# A nanobody on the face of a RelE/ParE toxin

The surface this nanobody covers is largely helical, with an exposed phenylalanine and a histidine set among acidic side chains and a loop running alongside. It belongs to a bacterial RelE/ParE family toxin from a type II toxin-antitoxin system.

Target sequence: MKPLIWLEDSRKSIQSFPAEVQHEAGFELLAVQRGQQPSDSKPMPAIGRGVEEIRVWVESGTYRVIYLAKLAEAVYVLHAFQKKTQQTSQRDLALARARLEQLMRERR

Starting nanobody: QVQLVETGGGLVQPGGSLRLSCTASGYTISEMSMNWVRQAPGKGLEWLSGINRDGSKTYYVDSVKGRFTISRDNAKNTLYLQMNSLQPDDTAVYFCARVGPPGEVITPGYWGQGTQVTVSS

Residues are numbered sequentially along each chain, not by an antibody scheme. All structures and binding effects here are model predictions, so experiments might show otherwise.

At the start, binder residues S33, N52, K57 and Y59 surround the target's F27. Binder R53 forms salt bridges with target E20 and E24, and binder K57 does the same with E28 and D40. Each step mutates the best design so far, called the parent sequence, and is compared with it.

## The F27 patch and the CDR3 loop

Step 1 pairs S33W in CDR1 with N52V in CDR2, and the predicted outcome is a large loss of binding. Both original residues rest against target F27, whereas the variant has no reliable placement on the target. Tryptophan may be too bulky, or valine may remove a useful polar group, but the two effects cannot be separated. Neither mutation is kept.

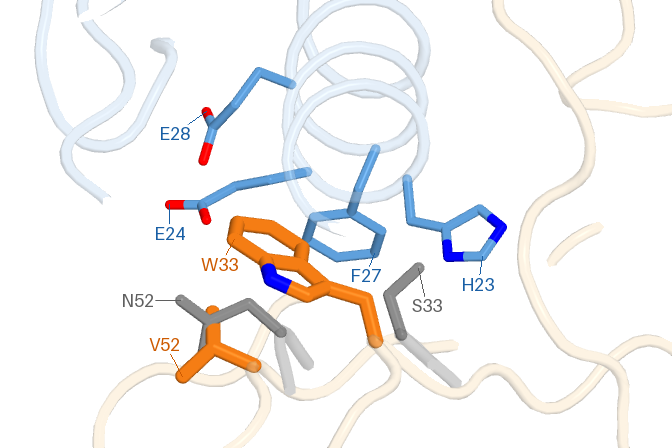
S33W and N52V beside target H23, E24, F27 and E28, with old side chains gray, new ones orange and target residues blue. Each close-up shows one of several predicted models, with close polar atoms joined by dashes; the text follows the consensus of the predictions, so the two can differ.

Step 2 is G100A in CDR3, and its modelled binding outlook is neutral. The glycine only grazes target H23, and alanine makes no lasting contact, so the added methyl group seems to have little to work with. The parent sequence stays.

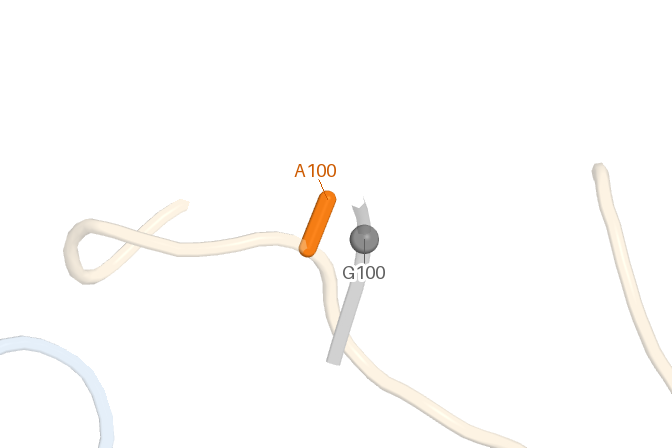
G100A, with no target residue near enough to draw.

In step 3, binding after the CDR3 mutation I106G is predicted to be about the same. Neither residue holds a contact with the target, which may be why removing a whole side chain matters so little, although binder R53 stops leaning on target E24. I106 is retained.

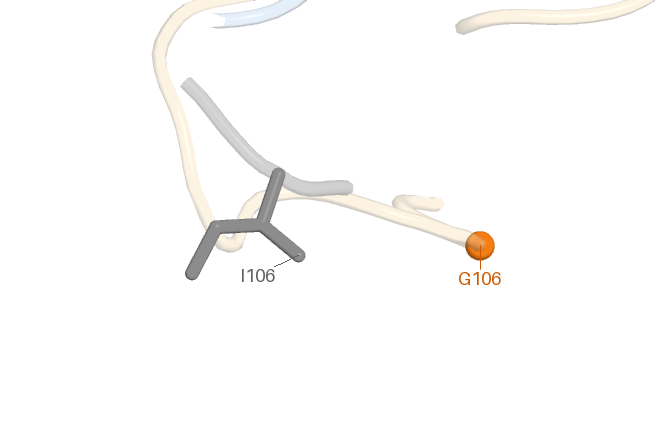
I106G, with the old binder overlaid on the new pose and no target residue near enough to draw.

Step 4's variant, G50F in CDR2, is expected to be far less able to bind. The glycine lies just within reach of target F27, and with phenylalanine there the model finds no convincing complex. A ring probably cannot fit where only a hydrogen stood, and G50 stays.

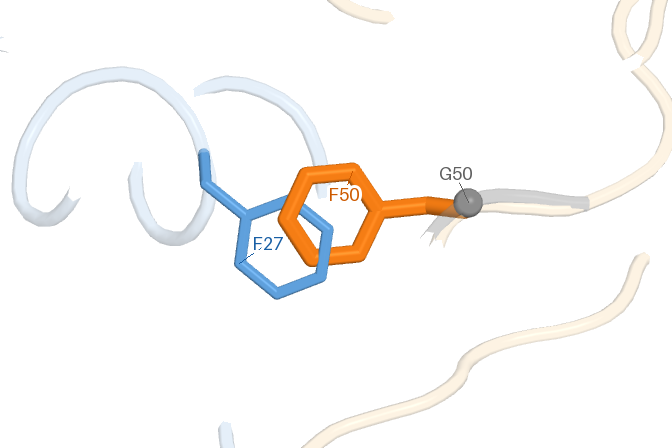
G50F beside target F27, with the variant overlaid on the earlier design's pose.

Step 5 tries I106V in CDR3, and the computed outcome is no real change in binding. Like isoleucine, the shorter valine makes no persistent contact. Binder R53 shifts its packing from target E24 to E20, apparently an even trade, and the parent sequence stands.

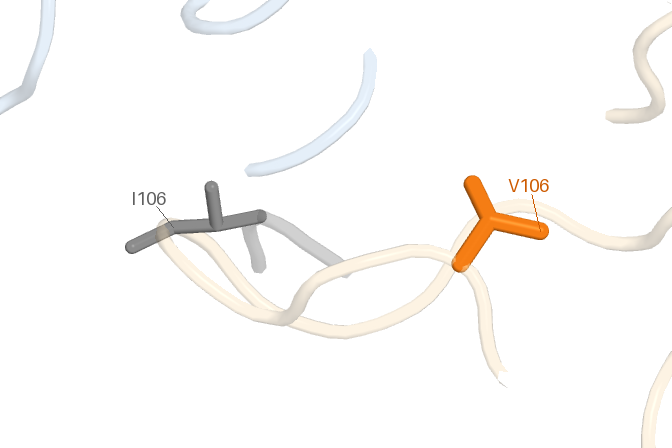
I106V, with the old binder overlaid on the new pose and no target residue in drawing range.

For step 6, Y59S in CDR2, the predicted binding outlook is strongly negative. The tyrosine lies against target F27, A31 and Q36 and hydrogen-bonds to E28, while the serine variant has no dependable pose. Serine keeps a hydroxyl but presumably lacks the reach and broad surface to do either job. Y59 stays.

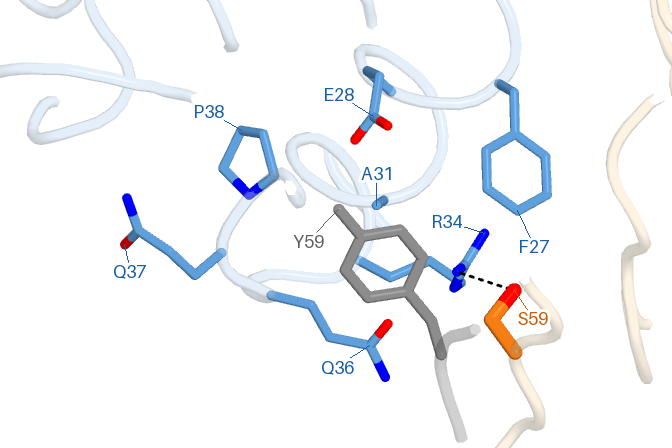
Y59S among target F27, E28, A31, R34, Q36, Q37 and P38.

## CDR3 and the target's helical face

In step 7, binding after V105Q in CDR3 is predicted to be much stronger. Valine has no stable contact, but glutamine nestles against target G26 and L30 and hydrogen-bonds to Q33 and the backbone of G26. A glycine leaves the helix backbone relatively exposed, which plausibly suits a longer side chain with an amide tip.

More of the loop engages too: binder R98 meets target H23, V99 forms a backbone hydrogen bond to that histidine, and P101 touches target Q22. The V105Q variant becomes the parent sequence.

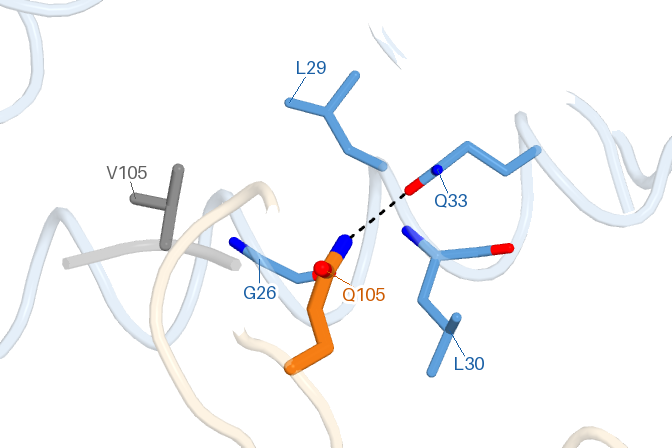
V105Q with target G26, L29, L30 and Q33, the old binder overlaid on the new pose.

Step 8 combines S33A in CDR1 with P102F in CDR3, and is expected to leave the nanobody less able to bind. Alanine still touches target F27 but lacks the hydrogen bond that serine makes to E24 in this parent. The proline sits among target W6, I14, Q22, A25, G26 and L29. Phenylalanine keeps W6 and I14 but exchanges the rest for R11 and Q15.

Elsewhere, binder Q105 loses its bond to the target G26 backbone, R53 its salt bridge to E20, and W47 its contact with L30. The large ring may push the loop off the helix, though either mutation could contribute. Both are dropped.

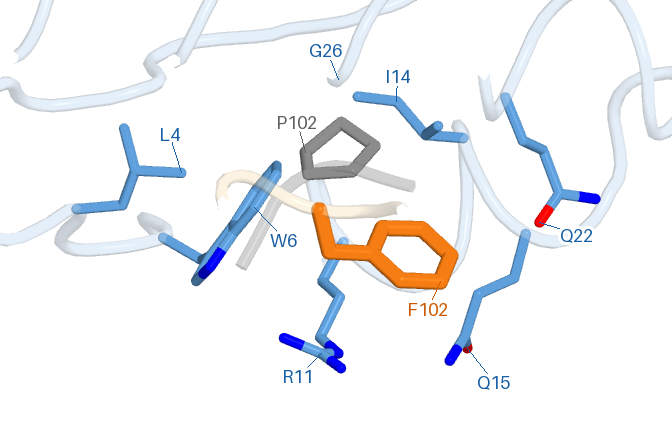
P102F among target L4, W6, R11, I14, Q15, Q22 and G26.

The modelled outcome of step 9, I106F in CDR3, is essentially unchanged binding. Isoleucine just brushes target L30, and the larger ring finds no steady partner. Binder Y59 gains a contact with target P38 while W47 loses one with L30. The mutation is not carried forward.

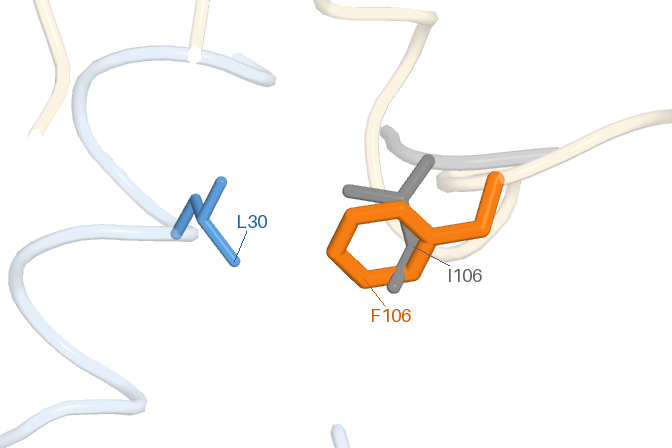
I106F near target L30.

Step 10 brings P108L and G109D to the end of CDR3, and the predicted binding outlook is positive. Neither original residue has a lasting target contact. Afterward, leucine only skims target L30 and R34, and aspartate still has no partner.

The other changes are indirect. Binder N35 gains a hydrogen bond to target R34, W47 trades L30 for Q36, and Y59 reaches P38. Meanwhile binder S33 loses its bond to target E24, and R53 its salt bridge to E20. Replacing proline and glycine may reshape the loop's base, but the contacts do not clearly explain the gain or assign it to one mutation. Both join the parent sequence.

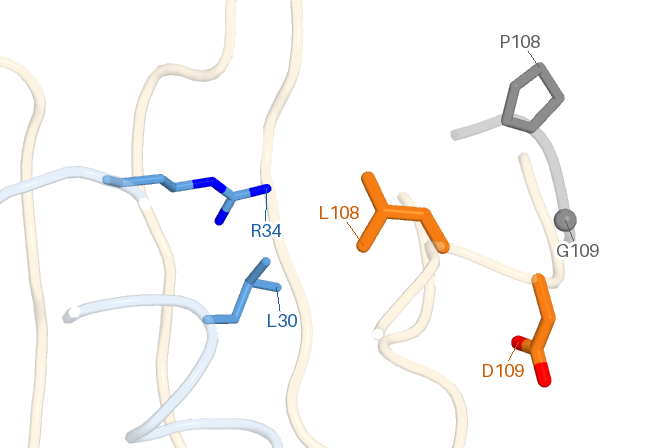
P108L and G109D with target L30 and R34, the old binder overlaid on the new pose.

## Around target H23 and W6

In step 11, binding after M32Y in CDR1 is computed to be stronger. Both side chains lie against target H23, but a flat, rigid ring may match the histidine better than flexible methionine does. Binder K57 also gains packing against target F27, and Y59 against E28. M32Y is carried forward.

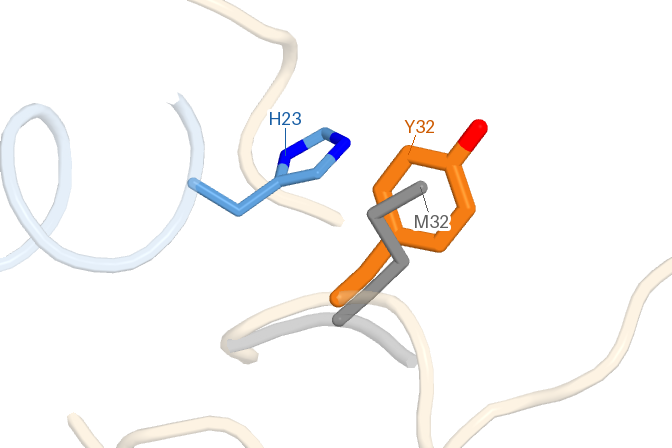
M32Y beside target H23.

Step 12's variant, with G103N and E104D in CDR3, is predicted to be much less able to bind. In the current parent, both positions make backbone hydrogen bonds to W6, on a target strand. D104 keeps its bond and adds a salt bridge to target R11, but N103 loses its bond and only grazes W6, R11 and Q15.

Binder P102 also gives up a backbone bond to target Q15, and Q105 a contact with P3. The turn may need glycine's flexibility, although neither mutation is tested alone. The new salt bridge evidently does not compensate, and the pair is discarded.

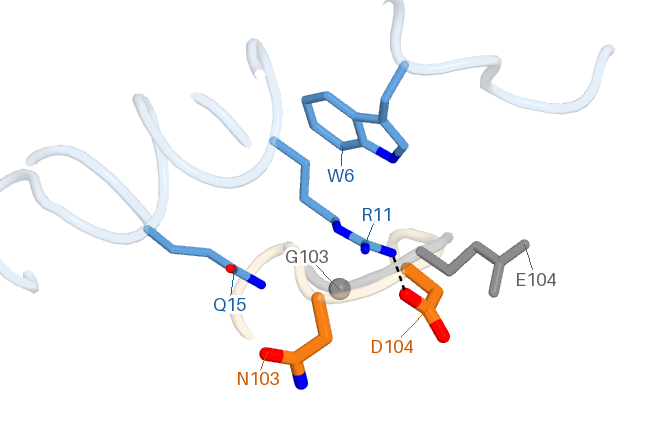
G103N and E104D with target W6, R11 and Q15.

## The acidic edge, the CDR3 tip and F27

Step 13 makes R53Y in CDR2, and the predicted outcome is a loss of binding. Arginine lies along target E20 and E24 and forms a salt bridge with E24, whereas tyrosine merely rests on E24. This acidic patch appears to prefer a positive charge, and R53 stays.

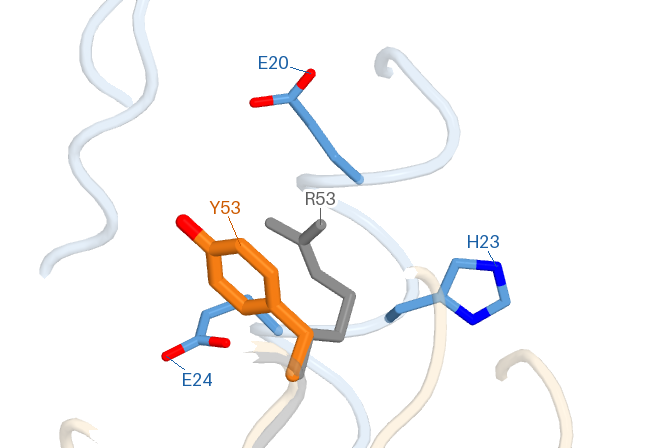
R53Y beside target E20, H23 and E24.

For step 14, P102D with I106L in CDR3, the computed binding outlook is sharply negative. In the parent, P102 fits against target W6, I14 and Q22 and makes a backbone bond to Q15. I106, peripheral in earlier designs, now sits among target L4, G26, L29 and L30.

Neither replacement holds any contact, and the hydrogen bonds from binder G103 to target W6 and from N35 to R34 disappear. A charged aspartate probably suits this largely nonpolar site poorly, but leucine's different branching could also matter. Neither is kept.

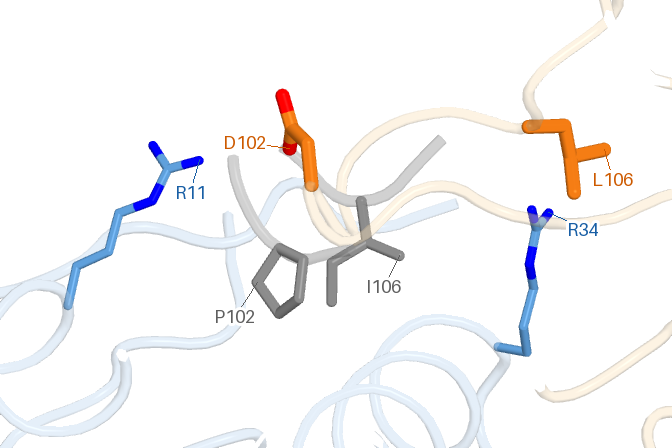
P102D and I106L with target R11 and R34, the old binder overlaid on the new pose.

In step 15, binding after N52F in CDR2 is modelled as weaker. Phenylalanine still touches target E24 and F27 but cannot replace asparagine's hydrogen bond to E24. Binder R53 loses its packing and salt bridge with that glutamate, and K57 swaps a salt bridge with target D40 for one with E24. The ring seems to disturb a polar network, and N52 stays.

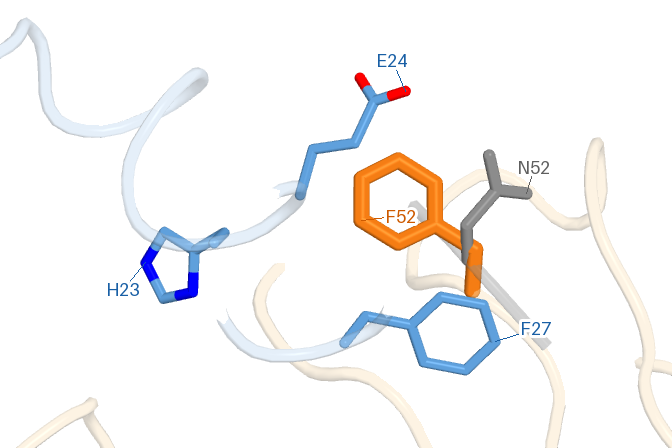
N52F beside target H23, E24 and F27.

Step 16 tests S33A in CDR1 alone, and the variant is expected to bind about as well as its parent. Alanine touches target F27 just as serine does, and serine has no hydrogen bond to the target to lose here. Binder R53 adds a backbone bond to target E24, and P102 a contact with G26, without clear benefit. This points toward P102F as the problem in step 8, though that parent was different. S33 is retained.

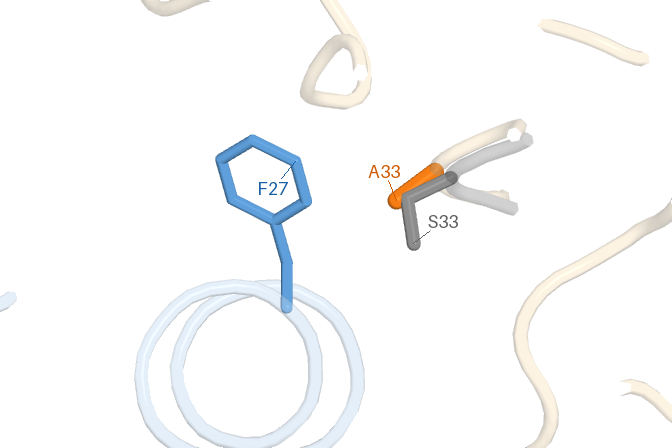
S33A beside target F27.

## The interface as a whole

The best design carries M32Y, V105Q, P108L and G109D. It is predicted to bind far better than the start, with a confidently modelled interface.

Final sequence: QVQLVETGGGLVQPGGSLRLSCTASGYTISEYSMNWVRQAPGKGLEWLSGINRDGSKTYYVDSVKGRFTISRDNAKNTLYLQMNSLQPDDTAVYFCARVGPPGEQITLDYWGQGTQVTVSS

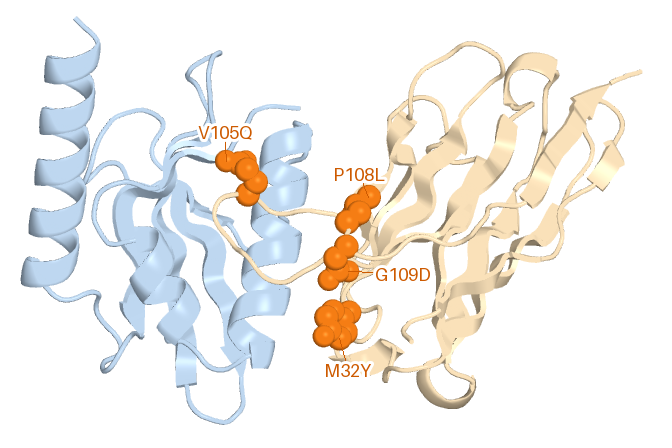
The whole final complex, with the target pale blue, the binder pale orange and side chains that differ from the start as orange spheres.

Around target F27, the predictions favor tyrosine at binder position 59 and small residues at 33 and 50: serine or alanine at the first, glycine at the second. The neighboring acidic residues are best met by polar and positive partners, with binder N52 and R53 on target E24 and K57 on E28 and D40. Against target H23, tyrosine at 32 is preferred to methionine.

In CDR3, the models favor glutamine at 105, along with the L108 and D109 pair. The loop's contacts shift between designs. In the final one, binder Q105 lies against target P3 and L4 and hydrogen-bonds to the L4 backbone, P102 and I106 supply nonpolar packing, and G103 and E104 make backbone bonds to target W6. The earlier tolerance at 106 may therefore no longer hold.

The predictions argue against large aromatic rings at 50 and 52, trimming Y59, or removing the charge at 53. Less directly, since the evidence comes from paired mutations, they also favor leaving the proline, glycine and glutamate at 102 to 104 intact.